# Shaping a nanobody against a DUF86 protein

The target was a DUF86 domain-containing protein from Actinomycetes.

Target sequence: MTTREQERTVACLRDFLRFSDTAARVIVARGKAAYDADEALRLAAESILHKLGEAVARLPDDFTAANPEVSWRAMKATRNLVAHGCDHVDYDILWAALAHRLPLEAERVRRILDQLSP

Starting nanobody, numbered sequentially rather than by an antibody scheme: QLQLVESGGGLVQAGGSLRLSCTASGSASVMGWFRQGPGKEREFVASIAEIFGITYYADSVKGRFTISRDNAKNTLYLQMNSLKSEDTAVYYCAADRRGISRYVFDHWGKGTRVTVSS

The predicted pose of the binder on its target:
Amino acid sequence: MTTREQERTVACLRDFLRFSDTAARVIVARGKAAYDADEALRLAAESILHKLGEAVARLPDDFTAANPEVSWRAMKATRNLVAHGCDHVDYDILWAALAHRLPLEAERVRRILDQLSP
Amino acid sequence: QLQLVESGGGLVQAGGSLRLSCTASGSASVMGWFRQGPGKEREFVASIAEIFGITYYADSVKGRFTISRDNAKNTLYLQMNSLKSEDTAVYYCAADRRGISRYVFDHWGKGTRVTVSS
Repeated sequence: MTTREQERTVACLRDFLRFSDTAARVIVARGKAAYDADEALRLAAESILHKLGEAVARLPDDFTAANPEVSWRAMKATRNLVAHGCDHVDYDILWAALAHRLPLEAERVRRILDQLSP
Repeated sequence: QLQLVESGGGLVQAGGSLRLSCTASGSASVMGWFRQGPGKEREFVASIAEIFGITYYADSVKGRFTISRDNAKNTLYLQMNSLKSEDTAVYYCAADRRGISRYVFDHWGKGTRVTVSS
């Protein structure tokens, strides 16, 4: 990667981690019951998943291919489904993504970022 | 219109294994398997969402069946292990193209028959 590409890649990873922290603090920490009762939390989950997918979509293909331990393609898919105007959304699927899958992916991203930007 | 074609059905002894395939003519945000046993209503078996690879299983098949997806081939799989006579059914592939749903599907295959002998 050129110096500019590396700077952009690092910025994307930092954005991803910031959005991941927001999801944990704002949505997941409130618990499933609060999430189910509060439409604002469910809409926030949609927004955060979209932002996560956009951050992943900006990563260079060489970079994602070199770091296959992260499920990049599966996370990028959240951008397309939300952005393309789904007729219906099962918010339990979005909760599972944010509460159970995203923390594992975020840990992997943190390790990668630490290696790029010690 | 999305077309779904199941294959891999057949006769198998109790305790045995079988792998079903479903080839799709295009992509879908969620794909799944349903089944209909003799004299029974069609019931949910398993589903997999494109986002984060989130999976769901009916309680009756948890630990025995595994749903998976090969996006490059637009192919959905159901690996069925530890088969029981009550697993005898026509198995249907299903897809949701209009949203993200665990249980709401708008495209269906014609089915493949699985018979489990004792």

Every structure here, and every gain, loss or tie, was estimated by computer rather than measured.

## The CDR3 and CDR2 loops

We began with I100L, in the binder's CDR3, a change that was expected to hurt. Ile100 had rested against target Leu81 and Ile93 while its backbone hydrogen-bonded to those of His88 and Asp90. With leucine, the complex could not be modelled reliably. The two side chains are similarly greasy, so their branching may have mattered in this setting.

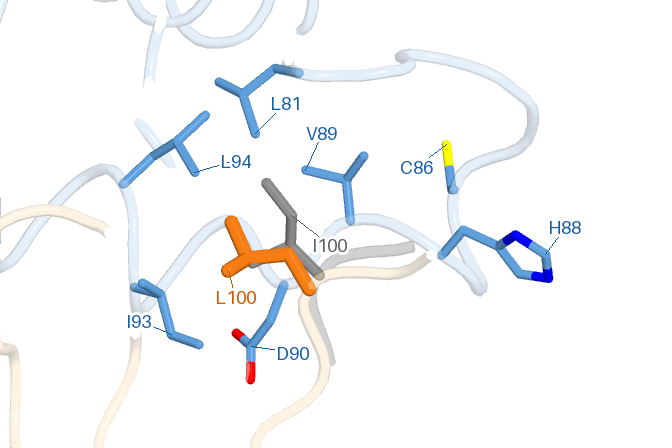
I100L, with the old side chain gray, the new one orange, and target residues, including Leu81, His88, Asp90 and Ile93, blue. Only one of the repeated predictions is pictured each time, with dashes for its possible hydrogen bonds; the text goes by what most predictions agree on, which may be fewer bonds.

The second trial combined F52I and G53L in CDR2 with S101R in CDR3, and was far inferior by the score. Binder Phe52 had nestled among target Met75, Thr78, Ala97, Arg101 and Leu102, whereas the other two positions only grazed the surface. No dependable pose remained. We might suspect the missing ring, but three changes shared the blame.

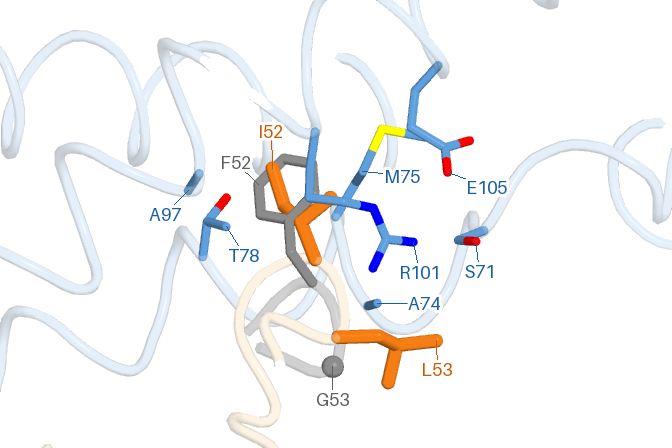
F52I and G53L near target Ala74, Met75, Thr78, Ala97 and Arg101.

Next came G99R in CDR3, which was expected to help and gave us a new parent sequence, the one that further changes built on. Glycine had merely brushed the target loop from Cys86 to His88; arginine lay against His88. That added packing plausibly outweighed the loss of binder Asp96's hydrogen bond to His88 and binder Arg98's salt bridge to Asp87.

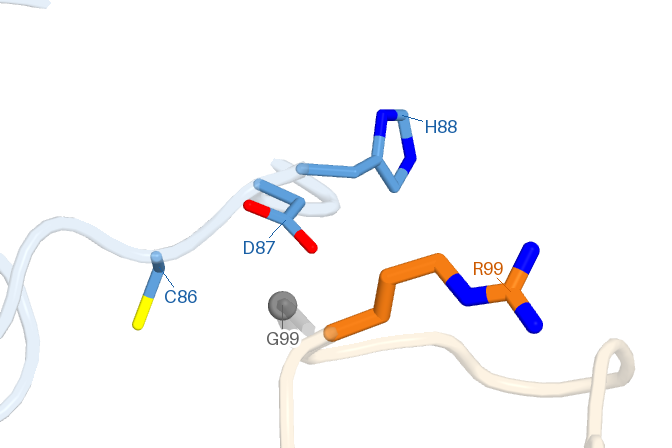
G99R beside target Cys86, Asp87 and His88.

S101P, two residues along, was expected to hurt badly. Serine had made only glancing contact with target Asp90 and Ile93, yet proline left no trustworthy pose. Proline restricts the backbone, so it may have distorted the neighbouring stretch that paired with the target loop.

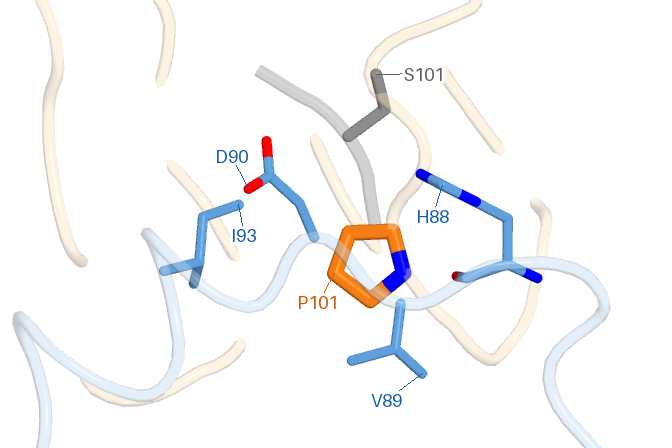
S101P, overlaid on the earlier pose, near target His88, Val89, Asp90 and Ile93.

The fifth trial, F52R, I54R and R98G together, scored as far inferior to the parent sequence. Binder Phe52 and Ile54 had covered a largely nonpolar patch including target Leu49, Ile93 and Ala97, and binder Arg98 had paired its backbone with Asp87. The variant could not be placed with confidence. Two positive charges beside target Arg101 were a likely burden, though no change was tested alone.

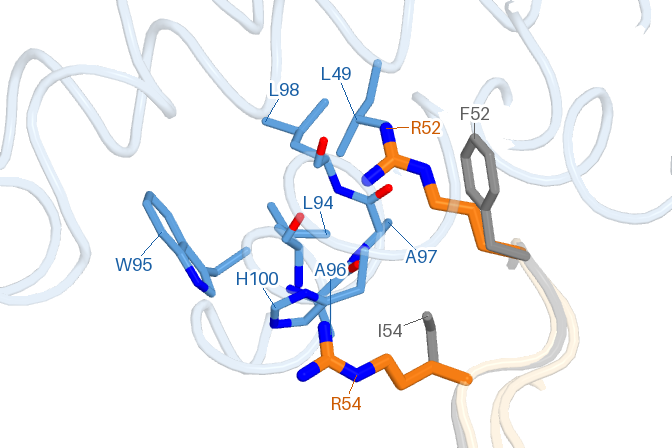
F52R and I54R, overlaid on the earlier pose, near target Leu49, Ala96 and Ala97.

Back in CDR3, I100R was expected to hurt severely. Isoleucine had packed against target Leu81, Cys86 and Ile93. Arginine gave up that packing and the backbone bonds to His88 and Asp90, which it now scarcely reached. A long, charged side chain apparently fitted poorly in this nonpolar spot.

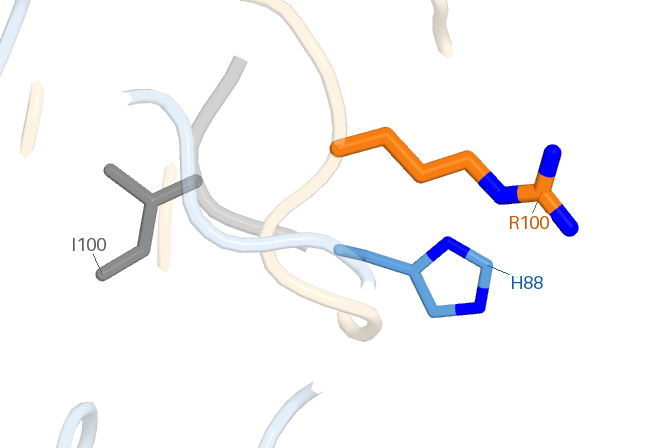
I100R beside target His88, with the old binder overlaid on the new pose.

By the score, I51P in CDR2 was also far inferior. Ile51 had leaned on target Ala77, Thr78 and Ile93, and no convincing complex emerged with proline. The change probably both removed useful bulk and strained the backbone next to binder Phe52.

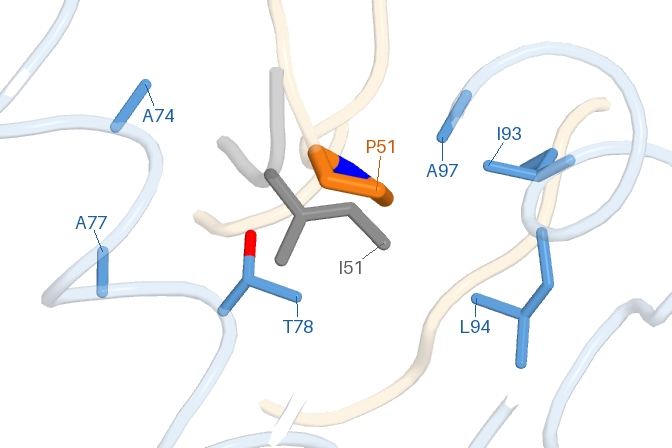
I51P among target Ala74, Ala77, Thr78 and Ile93.

What about an aromatic ring in CDR3? I100Y was expected to hurt. Tyrosine retained the contact with target Leu81 and the backbone bond to Asp90, but lost the packing on Cys86 and Ile93 and the bond to His88. The ring seemed too bulky to let the two loops pair fully.

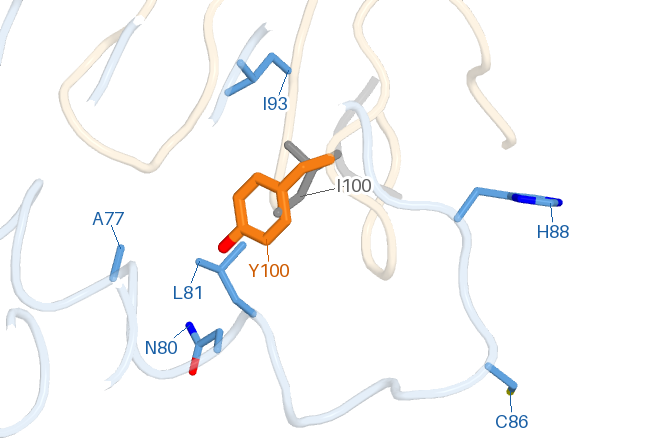
I100Y near target Leu81, Cys86, His88 and Ile93.

## Around the target's aspartates

The ninth trial, R102K in CDR3, was superior by the score and joined G99R in the parent sequence. Arginine had formed salt bridges with target Asp90 and Asp92. Lysine still touched both, along with Ile93, but bridged only to Asp92, and binder Tyr56 lost its hydrogen bond to that residue. The contacts did not explain the gain.

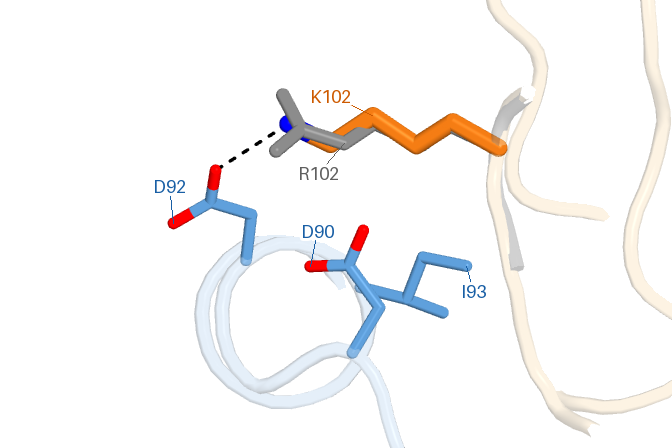
R102K beside target Asp90, Asp92 and Ile93.

The same swap earlier in the loop, R98K, was expected to make little difference and was not kept. Both residues rested on target Asp87 and bonded to it backbone to backbone, an interaction that needs no particular side chain.

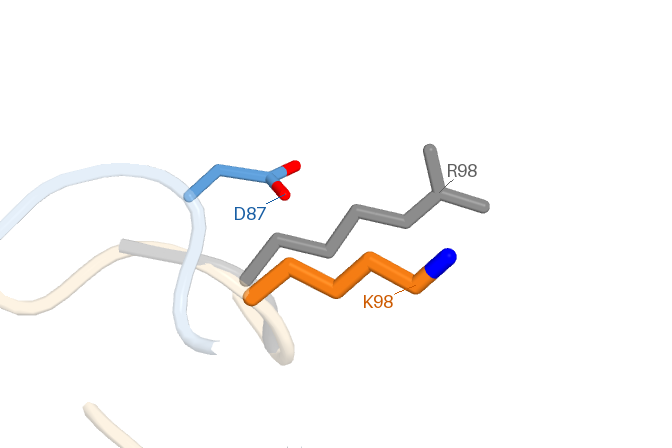
R98K beside target Asp87.

## Along the target's helices

Then I51V, G53K and S101G arrived together and were expected to hurt greatly. The shorter valine kept target Ala77 and Thr78 but no longer reached Ile93. Binder Lys53 gained a backbone hydrogen bond with target Arg101, while Gly101 stayed as peripheral as serine had been. Lost packing, added charge or a looser CDR3 could each have contributed.

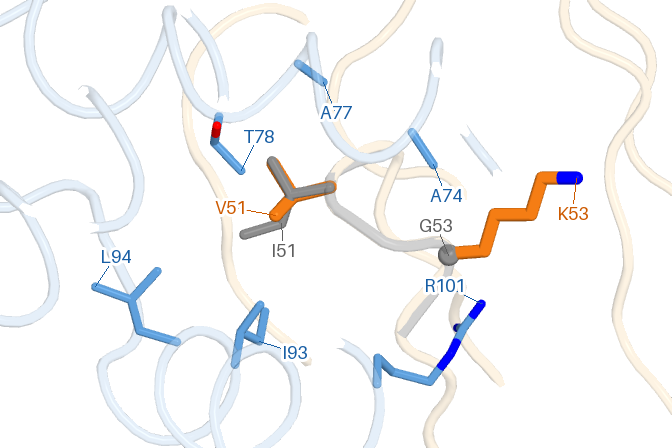
I51V and G53K near target Ala74, Ala77, Thr78, Ile93 and Arg101.

Over in CDR1, S29N scored as superior and entered the parent sequence. Serine had held no consistent contact in the preceding design, whereas asparagine hydrogen-bonded to target Asn80. Its longer polar side chain probably supplied the reach. Meanwhile, binder Ile51 shifted from target Ile93 to Leu81.

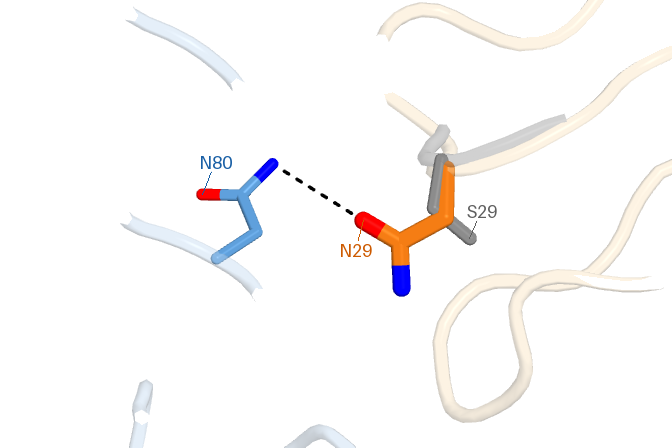
S29N beside target Asn80.

An asparagine in CDR2, F52N, was expected to hurt a great deal. The phenyl ring had contacted target Leu49, Met75, Thr78, Ala97, Arg101 and Leu102, and without it the binder found no reliable placement. This time position 52 changed alone, suggesting that a small polar group could not fill this hydrophobic pocket between helices.

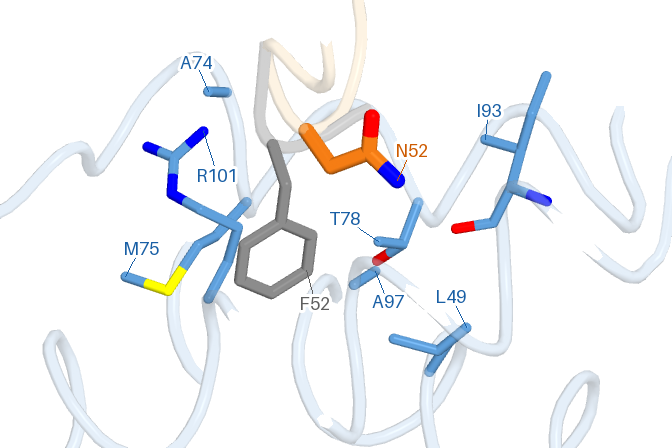
F52N, overlaid on the earlier pose, among target Leu49, Met75, Thr78, Ala97 and Arg101.

## The His88 loop and the neighbouring pocket

R99G restored the original glycine and proved inferior by the score. Packing against target His88 dwindled to a light touch, and binder Ile100 lost contact with target Val89. The reversal supported the idea that a side chain lying against His88 was useful.

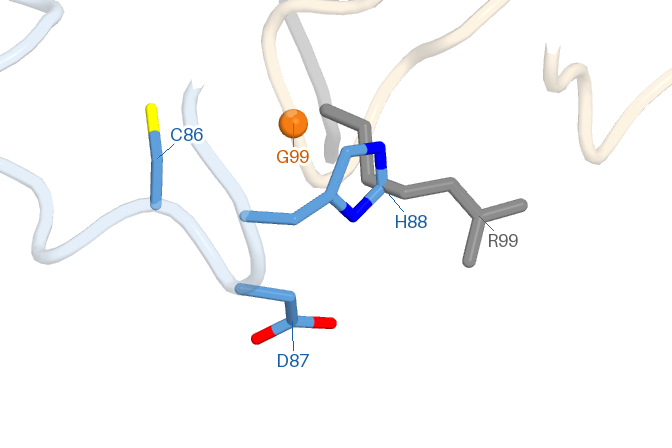
R99G beside target Cys86, Asp87 and His88.

Next door, the charge reversal R98D came out about level with the parent sequence, which stayed unchanged. Arginine's packing and backbone bond with target Asp87 gave way to a backbone hydrogen bond with His88. Position 98 appeared to tolerate either charge, perhaps because one contact replaced another.

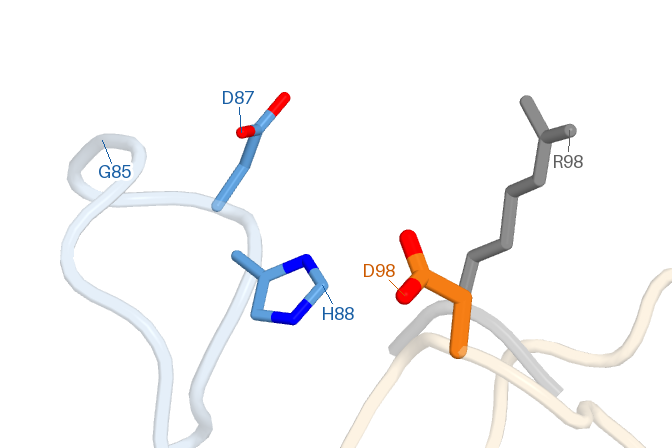
R98D near target Gly85, Asp87 and His88.

The sixteenth trial combined F52Y, R99K and I100L; the set was expected to help and was kept. Binder Tyr52 preserved phenylalanine's contacts, and Lys99 still lay against target His88. Leu100 held the backbone bonds to His88 and Asp90 and the packing on Val89 and Ile93, though not Cys86. Binder Ile51 regained target Ile93, while Asn29 lost its bond to Asn80.

Such similar contacts offered no clear reason for the gain, and no single change could take the credit. Recall that I100L alone had been inferior in the starting nanobody: either its effect depended on its neighbours, or the other changes outweighed its cost.

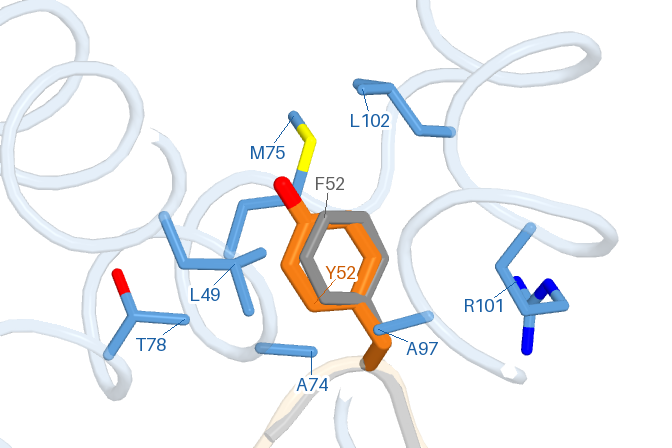
F52Y among target Leu49, Met75, Thr78, Ala97, Arg101 and Leu102.

## The whole interface

That design was the best overall, far superior to the start by the score, with a confidently predicted interface. It carried S29N, F52Y, G99K (by way of arginine), I100L and R102K.

Final sequence: QLQLVESGGGLVQAGGSLRLSCTASGSANVMGWFRQGPGKEREFVASIAEIYGITYYADSVKGRFTISRDNAKNTLYLQMNSLKSEDTAVYYCAADRRKLSKYVFDHWGKGTRVTVSS

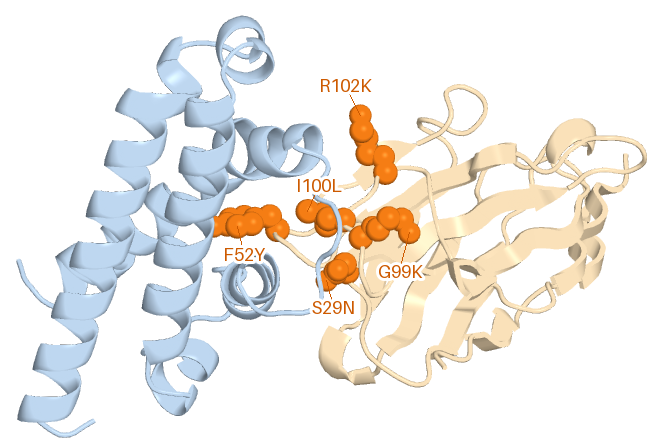
The final complex, with the target pale blue, the binder pale orange and side chains that differ from the start as orange spheres.

So what did this target want? In CDR2, the predictions favored an aromatic residue at 52, filling the pocket around target Met75 and Leu102, with isoleucines at 51 and 54 covering the adjacent helical surface.

In CDR3, they favored an aliphatic residue at 100 whose backbone paired with target His88 and Asp90: isoleucine, or leucine in the final combination. They also favored a long side chain at 99 against His88, and lysine at 102 beside Asp92. Binder position 98 was permissive. In CDR1, asparagine at 29 was preferred to serine, although its hydrogen bond did not persist.

The changes to avoid, by these predictions, were proline at binder positions 51 or 101, glycine at 99, arginine or tyrosine at 100, and loss of the ring at 52.